Researcher: The target is a DUF3658 domain-containing protein from an unclassified Acidovorax, and the binder is a nanobody.

Target sequence: MKQEEAAALYEIYERALAVLSEAEPVIQALPDDEERRSAFRSHGEVIVKVLSSLRAPLVREYPALDTSSPAEDEPDTLLDPEEQEVVNRLTPEQIQRIDAQLLADCAAGWWRKSARIVGTAWQVLSKELPDVPVGFYAQRVMALAEAGSLEAQGNLHYMRFSEVRLPRGAESP

Starting nanobody: QLQLVESGGGLVQAGGSMRLSCAASRNIEIYIFGWHRQAPGKQRELVAKIAGTTARYADSVKGRFTISRDNTKNTVYLQMNSLKVEDTAVYYCAAILLFDWERYWGQGTQVTVSS

Here is the predicted structure of the unmutated complex.
Amino acid sequence: MKQEEAAALYEIYERALAVLSEAEPVIQALPDDEERRSAFRSHGEVIVKVLSSLRAPLVREYPALDTSSPAEDEPDTLLDPEEQEVVNRLTPEQIQRIDAQLLADCAAGWWRKSARIVGTAWQVLSKELPDVPVGFYAQRVMALAEAGSLEAQGNLHYMRFSEVRLPRGAESP
Amino acid sequence: QLQLVESGGGLVQAGGSMRLSCAASRNIEIYIFGWHRQAPGKQRELVAKIAGTTARYADSVKGRFTISRDNTKNTVYLQMNSLKVEDTAVYYCAAILLFDWERYWGQGTQVTVSS
């Protein structure tokens, strides 16, 4: 798809999301608590589907289209100083535990989103390693790809715009 | 999109306290939440974030602000104590879905701290 065509679709989807958001005050005004929560849930599921199935593929191909945040987008791999201090204290065994979990969530032969791999691994390890930032897991995906333990496509600094898989002929460890 | 509705803003005297709420339209366990603020003429800045049970704070609010979440009410809170005039801003709730890293923003709520 050419950039001009992707930009046109992106703007259409942004307008559609804006129109759907106009329903939020109406749903909020519903008097019945269960009806209101159910309506918000259904509304949110549609919004997420538009974002994930329609808008995200355009931004994956053309990252410059991403205008969804009012703040400047920073790389997902960026750590603040407190997060860096946590990472600095990690042992090699803890890092290997994180790497093993990231690899276990990958498949040979088909791509999976970096965000999926990272989010799953973080959730699995959150009780064992509660203070380790999600951004470090993203850094480990980059390190594993650099080491040849993962194949990668897209920009690994932005987890929603990248995918990974095990190298051909490999299986999850 | 995940719907986020902020509430609890308003006018408060310096030294006072205020609690902001962010009601979410669905189960919040798979999201990372943050509070951001934007003062007049300034860029939006992260104030606090919570991932699971781990909270992080901007240096300007450490010891005064507390972020928390109640998964049973699908609500995230920002408790603001010892408020200063420089805390005056529009406060935004933000969420990131862990599995696709999509971002969602609320509409914002005005907090005004008077001297």
């Amino acid at each position: 798809m050419k950039q001009e065509e992707a930009a046109a679709l992106y703007e259409i989807y942004e307008r559609a999301l804006a129109v759907l958001s106009e329903a939020e005050p109406v749903i909020q005004a519903l008097p019945d608590d269960e009806e209101r929560r159910s309506a918000f849930r259904s509304h949110g599921e549609v919004i997420v589907k538009v974002l994930s199935s329609l808008r995200a593929p355009l931004v994956r191909e053309y990252p410059a289209l991403d205008t969804s945040s009012p703040a400047e987008d920073e790389p997902d791999t960026l750590l603040d100083p407190e997060e860096q201090e946590v990472v600095n204290r990690l042992t090699p065994e803890q890092i290997q535990r994180i790497d093993a979990q990231l690899l276990a969530d990958c498949a040979a032969g088909w791509w999976r989103k970096s965000a999926r791999i990272v989010g799953t691994a973080w959730q699995v390890l959150s009780k064992e390693l509660p203070d380790v930032p999600v951004g470090f897991y993203a850094q480990r995906v980059m390190a594993l790809a650099e080491a040849g333990s993962l194949e990668a496509q897209g920009n690994l600094h932005y987890m929603r715009f990248s995918e990974v898989r095990l190298p051909r002929g490999a299986e999850s460890p | 999109q995940l719907q986020l509705v902020e509430s609890g803003g308003g006018l408060v005297q310096a030294g006072g306290s205020m609690r902001l709420s962010c009601a979410a339209s669905r189960n919040i366990e798979i999201y990372i939440f943050g509070w951001h603020r934007q003062a007049p003429g300034k860029q939006r800045e992260l104030v606090a974030k919570i991932a699971g049970t781990t909270a992080r704070y901007a240096d300007s609010v450490k010891g005064r602000f507390t972020i928390s979440r109640d998964n049973t009410k699908n609500t995230v809170y920002l408790q603001m104590n010892s408020l200063k005039v420089e805390d005056t801003a529009v406060y935004y709730c933000a969420a990131i879905l862990l599995f696709d890293w999509e971002r969602y923003w609320g509409q914002g709520t005005q907090v005004t701290v008077s001297s």

How does this design sit on the target?

Modeller: The prediction cannot place it with any confidence. Every structure and binding effect here is computed from models of the complex, not measured. Numbering runs sequentially along each chain, without an antibody scheme. Each step is made from, and compared with, the best design so far, called the reference.

Researcher: How would L98I change the binder's engagement with the target?

Modeller: It is predicted to strengthen engagement, and it becomes the reference. The nanobody now takes a defined position, with Ile98 in its CDR3 loop resting against Trp122 and Gln123 on a target helix. Isoleucine is hydrophobic like leucine but branches closer to the backbone, which may fit this surface better or steady the loop.

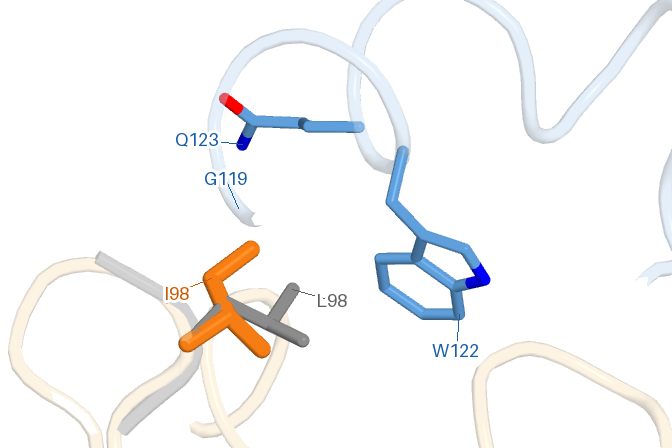
L98I beside target Gly119, Trp122 and Gln123, with the old side chain gray, the new one orange and target residues blue. Throughout, dashed lines are the polar contacts of just the one model drawn; only those that persist from model to model count as bonds in the text.

Researcher: True or false: with K49Y+R56N, the binder no longer binds as well as the reference.

Modeller: True, it is predicted to bind less well. In the reference, CDR2 residues Lys49 and Arg56 form salt bridges with target Glu83 and Glu82, respectively. Both replacements are neutral, and the variant has no reliable placement. Losing positive charge opposite an acidic helix is a plausible cause, though the two effects cannot be separated.

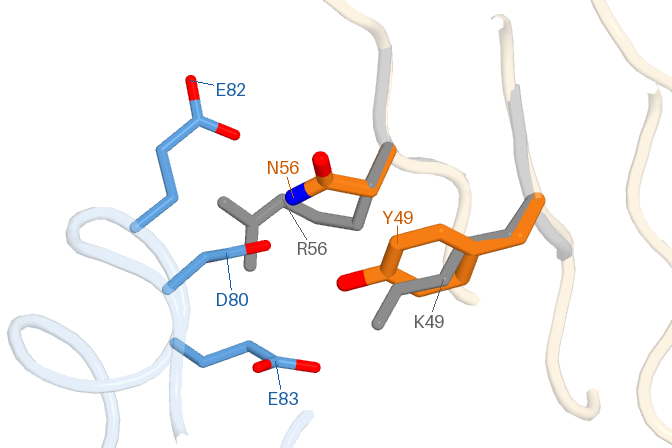
K49Y+R56N overlaid on the earlier pose, with target Asp80, Glu82 and Glu83.

Researcher: Predict the outcome of I30Q+R56I on complex formation.

Modeller: Complex formation is predicted to be strongly disfavoured. Ile30 in CDR1 only grazes target Gln123, whereas binder Arg56 lies against target Glu82 and Glu83. Isoleucine cannot pair with those acids, which may be why the model finds no convincing arrangement, but I30Q could contribute too.

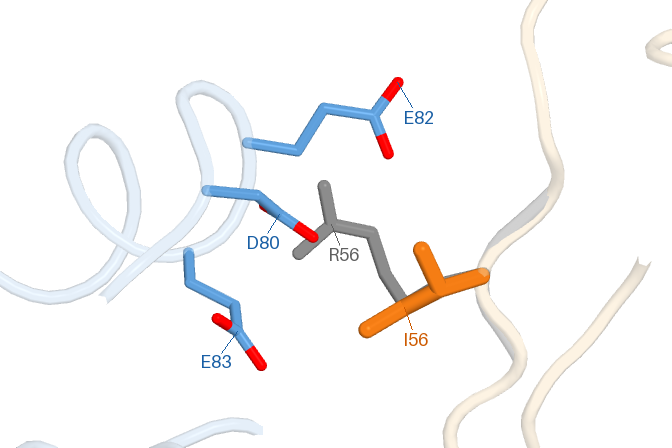
R56I overlaid on the earlier pose, with target Asp80, Glu82 and Glu83.

Researcher: Does I98Q+F99H confer improved recognition of the target?

Modeller: No, predicted recognition is much worse, and the pose becomes uncertain. Next to Ile98, the binder's Phe99 covers target Gly119, Thr120 and Gln123 and makes a backbone-to-backbone hydrogen bond with target Arg116. Two more polar side chains probably suit this helix face poorly, since burying them means giving up contact with water.

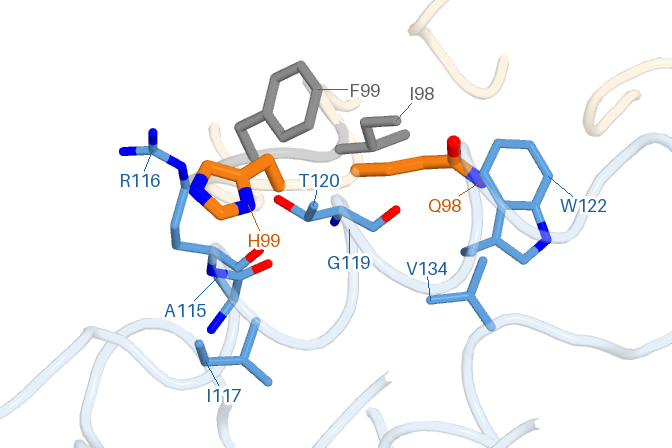
I98Q+F99H overlaid on the earlier pose, with target Arg116, Gly119, Thr120 and Trp122.

Researcher: Does R56G weaken or strengthen the binder's grip?

Modeller: It weakens the predicted grip. Glycine removes the side chain that lies along target Glu82 and Glu83, taking the salt bridge with it, and no dependable pose remains. This single mutation shows that binder Arg56 matters in its own right, though added loop flexibility may be part of the cost.

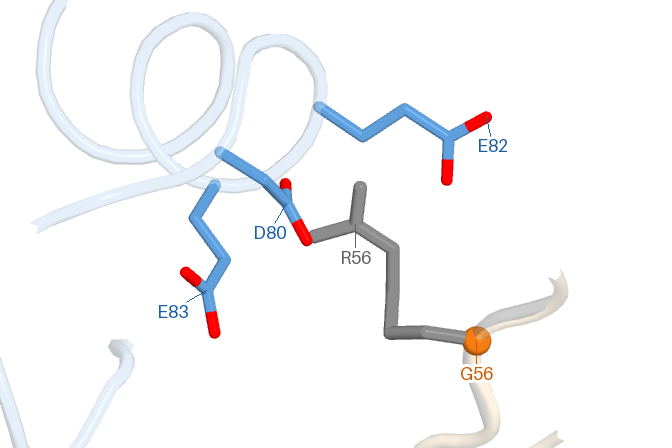
R56G overlaid on the earlier pose, with target Asp80, Glu82 and Glu83.

Researcher: How would E102W+R103F change engagement?

Modeller: It is expected to weaken engagement. In the reference's CDR3, Glu102 forms a salt bridge with target Arg160, and Arg103 leans on target Glu72. With two aromatics there, the model cannot settle on a placement. These charged target residues seem to prefer opposite charges to hydrophobic bulk.

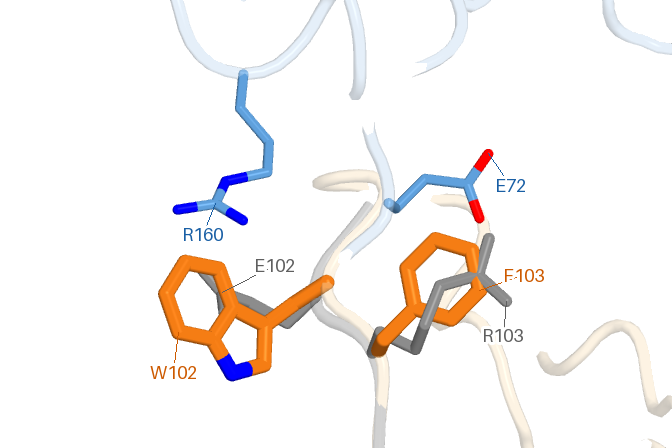
E102W+R103F overlaid on the earlier pose, with target Glu72 and Arg160.

Researcher: True or false: with R56K+W101Q, binding falls below that of the reference.

Modeller: True, predicted binding falls far below it, with no trustworthy pose. Trp101 in CDR3 hydrogen-bonds to target Asp76 and nestles against target Val134, Met159 and Arg160, a broad contact that glutamine is unlikely to reproduce. Lysine keeps the charge at binder position 56 but lacks arginine's flat, multi-donor tip, so either mutation could contribute.

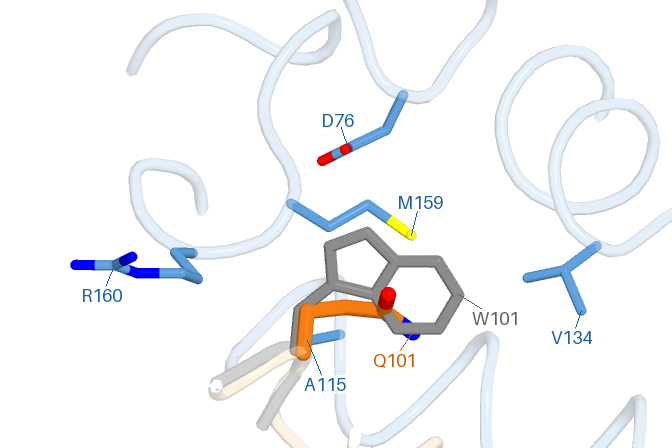
W101Q overlaid on the earlier pose, with target Asp76, Val134, Met159 and Arg160.

Researcher: What is the outcome of I30N+D100T for complex formation?

Modeller: Complex formation is predicted to be favoured, and both mutations join L98I in the reference. The pose shifts, and binder Asn30 hydrogen-bonds to target Gln123, which isoleucine only brushes. In CDR3, Thr100 skims target Ala115 and Arg160, just as aspartate does. The new hydrogen bond is an appealing explanation, but neither mutation is tested alone.

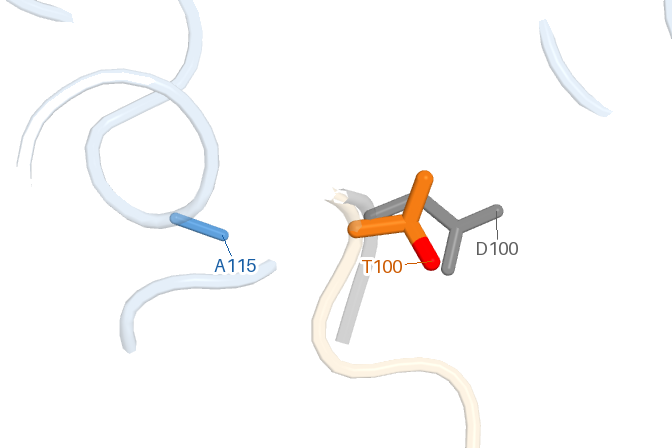
D100T beside target Ala115, with the old binder laid onto the new pose.

Researcher: Does E102D improve recognition?

Modeller: No, predicted recognition is about the same, so the reference keeps Glu102, which at this point pairs with target Arg55. In a shifted pose, the shorter Asp102 bridges to both target Arg55 and Arg160, and binder Arg56 gains a hydrogen bond to the backbone of target Asp131. However, Asp102 also sits near target Glu14, and that repulsion may cancel the gains.

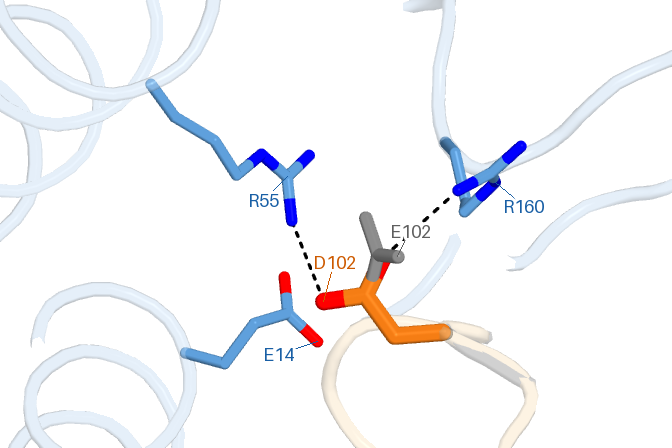
E102D with target Glu14, Arg55 and Arg160.

Researcher: Does T100V loosen or tighten the grip?

Modeller: It loosens the modelled grip. Binder Val100 keeps threonine's glancing contacts with target Ala115 and Arg160 and adds another with target Val48. The mutation swaps a hydroxyl for a methyl with little change in shape, and the contacts do not explain the loss.

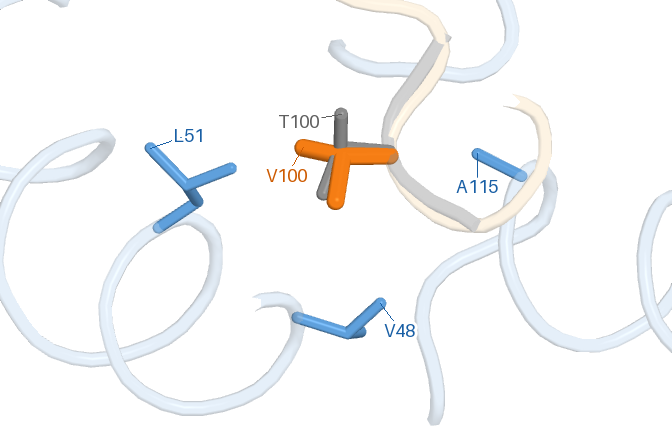
T100V with target Val48, Leu51 and Ala115.

Researcher: What would T54L+R103H do to engagement?

Modeller: It is predicted to weaken it. Thr54 in CDR2 hydrogen-bonds to target Asp131 and the backbone of Pro130, while leucine simply rests on Asp131. The pose shifts, and binder position 103 trades packing against target Glu72 for a faint touch on target Arg160. Either change might account for the decline.

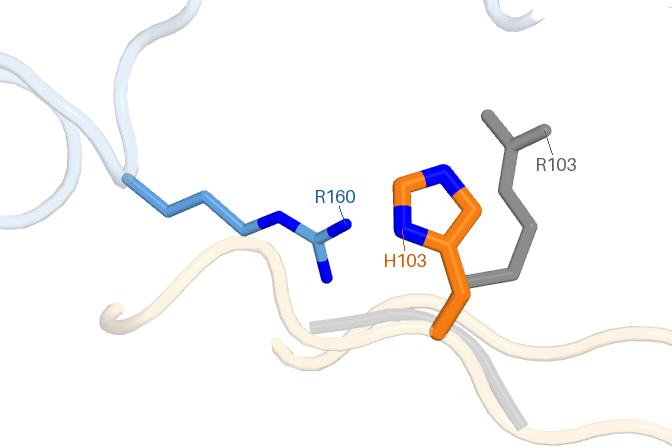
R103H beside target Arg160.

Researcher: True or false: N30Y+R56S binds less well than the reference.

Modeller: True, and by a wide margin in the prediction. Binder Tyr30 lies against target Gln123 without asparagine's hydrogen bond. Binder Arg56, which in this reference forms a salt bridge with target Asp80, gives way to a serine that only hydrogen-bonds to it, and the pose moves. Both polar contacts appear to be replaced by poorer ones.

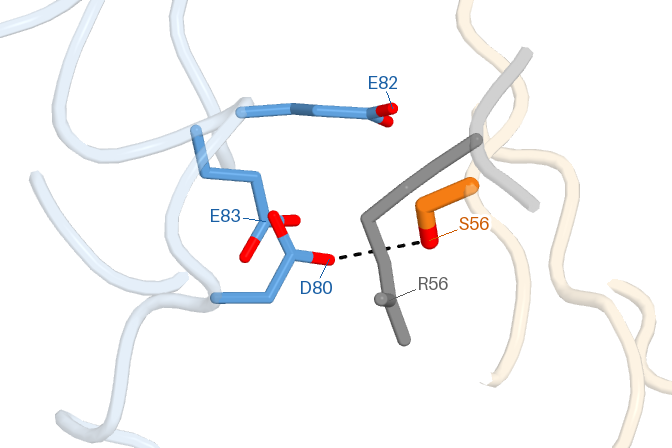
R56S with target Asp80, Glu82 and Glu83.

Researcher: Predict how A51S+R56S affects complex formation.

Modeller: It is predicted to be heavily disfavoured. Ala51 in CDR2 sits against target Trp122, whereas Ser51 only grazes target Glu83 and Val134. Binder Ser56 hydrogen-bonds to target Asp80 and contacts Glu82, but cannot keep arginine's salt bridge.

As the pose shifts, binder Lys49, Thr53 and Phe99 gain contacts with target Asp80, Asp131 and Gln123, respectively. Meanwhile binder Thr54 loses its hydrogen bonds and Ile98 leaves target Gln123. The new contacts apparently do not make up for the old.

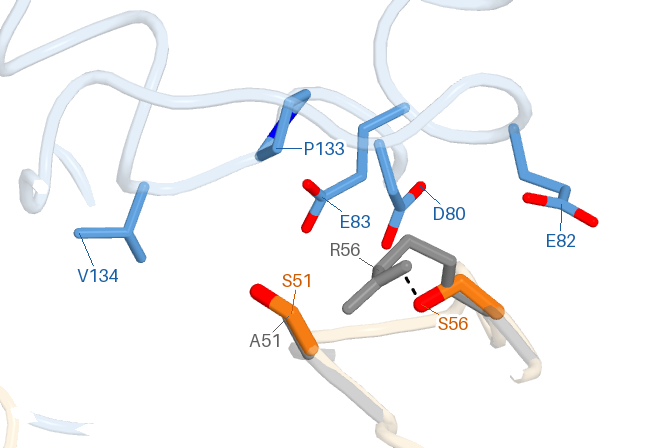
A51S+R56S with target Asp80, Glu82, Glu83, Pro133 and Val134.

Researcher: Does G52Y+R56Y give better recognition?

Modeller: No, computed recognition worsens sharply, and the binder has no clear position. Gly52 in CDR2 just reaches target Trp122, so a tyrosine there may crowd the interface or distort the loop. Tyrosine at binder position 56 also lacks the charge that pairs with target Asp80.

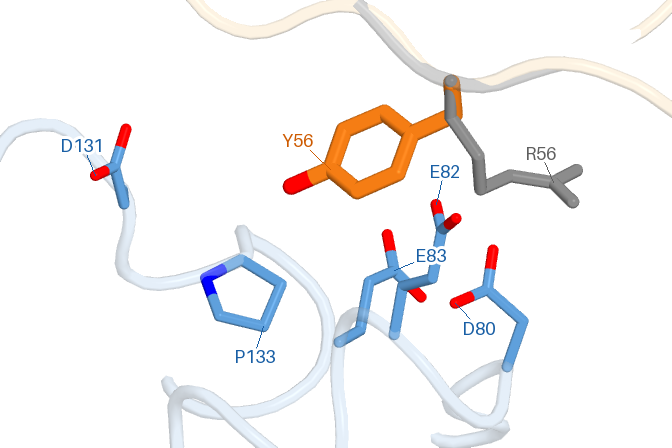
R56Y overlaid on the earlier pose, with target Asp80, Glu82, Glu83 and Asp131.

Researcher: Does T54V+L97Y weaken or strengthen the grip?

Modeller: It strengthens the predicted grip, and both mutations enter the reference. Binder Val54 gives up threonine's hydrogen bonds and only brushes target Pro130 and Asp131. Position 97 in CDR3 has no consistent target contact as either leucine or tyrosine.

Elsewhere, binder Arg56 gains a hydrogen bond to the backbone of target Asp131, and binder Phe99 settles against target Arg116. The benefit may therefore come indirectly through loop shape, and it cannot be assigned to either mutation.

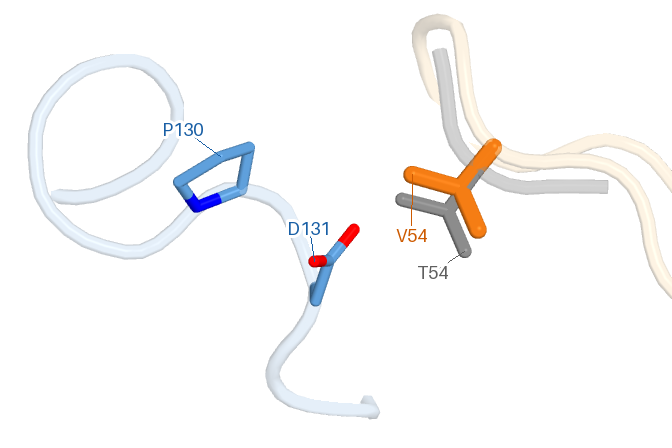
T54V with target Pro130 and Asp131.

Researcher: How would R56M+R103H change engagement?

Modeller: It greatly weakens predicted engagement, leaving the placement unresolved. In the reference, binder Arg56 contacts target Glu83 and the backbone of Asp131, while binder Arg103 forms a salt bridge with target Asp76. Methionine's side chain is long but cannot donate a hydrogen bond, and histidine is short and mostly neutral, so both polar links are probably lost.

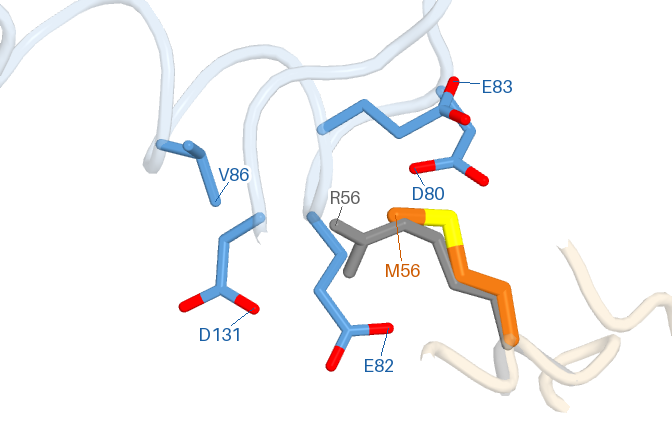
R56M overlaid on the earlier pose, with target Asp80, Glu82, Glu83 and Asp131.

Researcher: True or false: with A51V+I98Y, the binder no longer matches the reference.

Modeller: True, it is expected to bind far less well. Binder Ala51 and Ile98 both lie against target Trp122, with Ile98 also meeting target Gln123. Enlarging both leaves no credible pose, which suggests limited room around that tryptophan, although one mutation could be doing most of the damage.

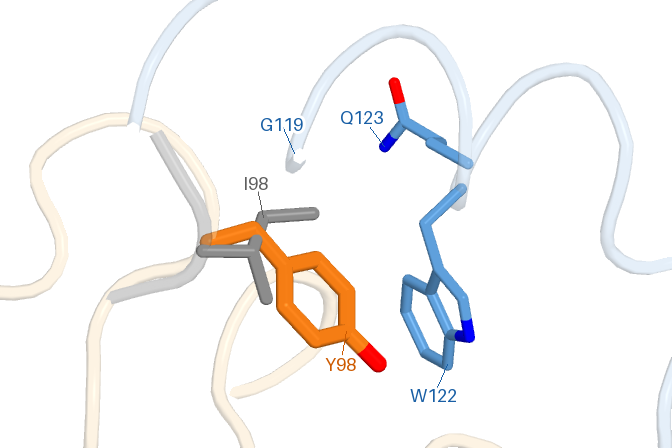
I98Y overlaid on the earlier pose, with target Gly119, Trp122 and Gln123.

Researcher: Which variant ranks highest overall?

Modeller: The one carrying I30N+T54V+L97Y+L98I+D100T. It is predicted to bind far better than the start, with moderate confidence in the modelled interface.

Its sequence: QLQLVESGGGLVQAGGSMRLSCAASRNIENYIFGWHRQAPGKQRELVAKIAGTVARYADSVKGRFTISRDNTKNTVYLQMNSLKVEDTAVYYCAAIYIFTWERYWGQGTQVTVSS

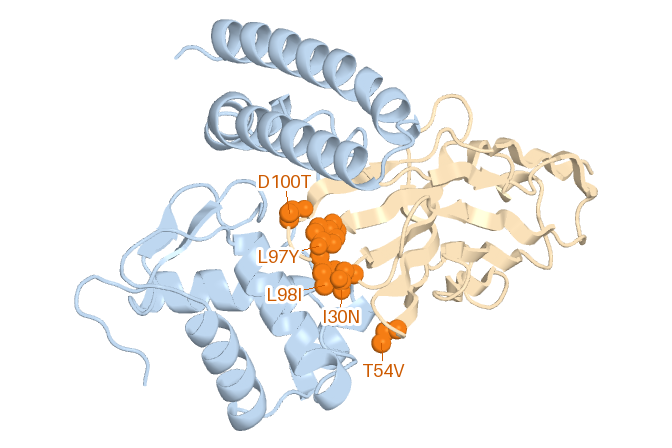
The whole final complex, with the target pale blue, the binder pale orange and side chains that differ from the start as orange spheres.

Researcher: What does this target want from a binder?

Modeller: The predictions favour a closely fitted hydrophobic centre. Binder Ala51 and Ile98 meet target Trp122, and isoleucine outperforms leucine at 98. Binder Phe99 covers target Arg116, Gly119 and Thr120, while Trp101 lies against target Val134 and Met159 and hydrogen-bonds to Asp76.

Around that centre, they favour complementary polar groups. Binder Arg56 reaches target Glu83 and the Asp131 backbone, and every variant replacing it fares worse, though only R56G isolates it. Binder Lys49, Lys62, Glu102 and Arg103 form salt bridges with target Glu83, Glu82, Arg160 and Asp76, respectively, and aspartate serves about as well at 102 where tried. Binder Asn30 hydrogen-bonds to target Gln123, and framework Trp105 adds packing against target Pro70. Threonine is preferred to valine at binder position 100, while Val54 and Tyr97 are supported only as a pair.

Mostly on the evidence of paired mutations, the predictions argue against removing the binder's positive charges opposite the target's acids, making positions 98, 99 and 101 more polar, or adding bulk around target Trp122.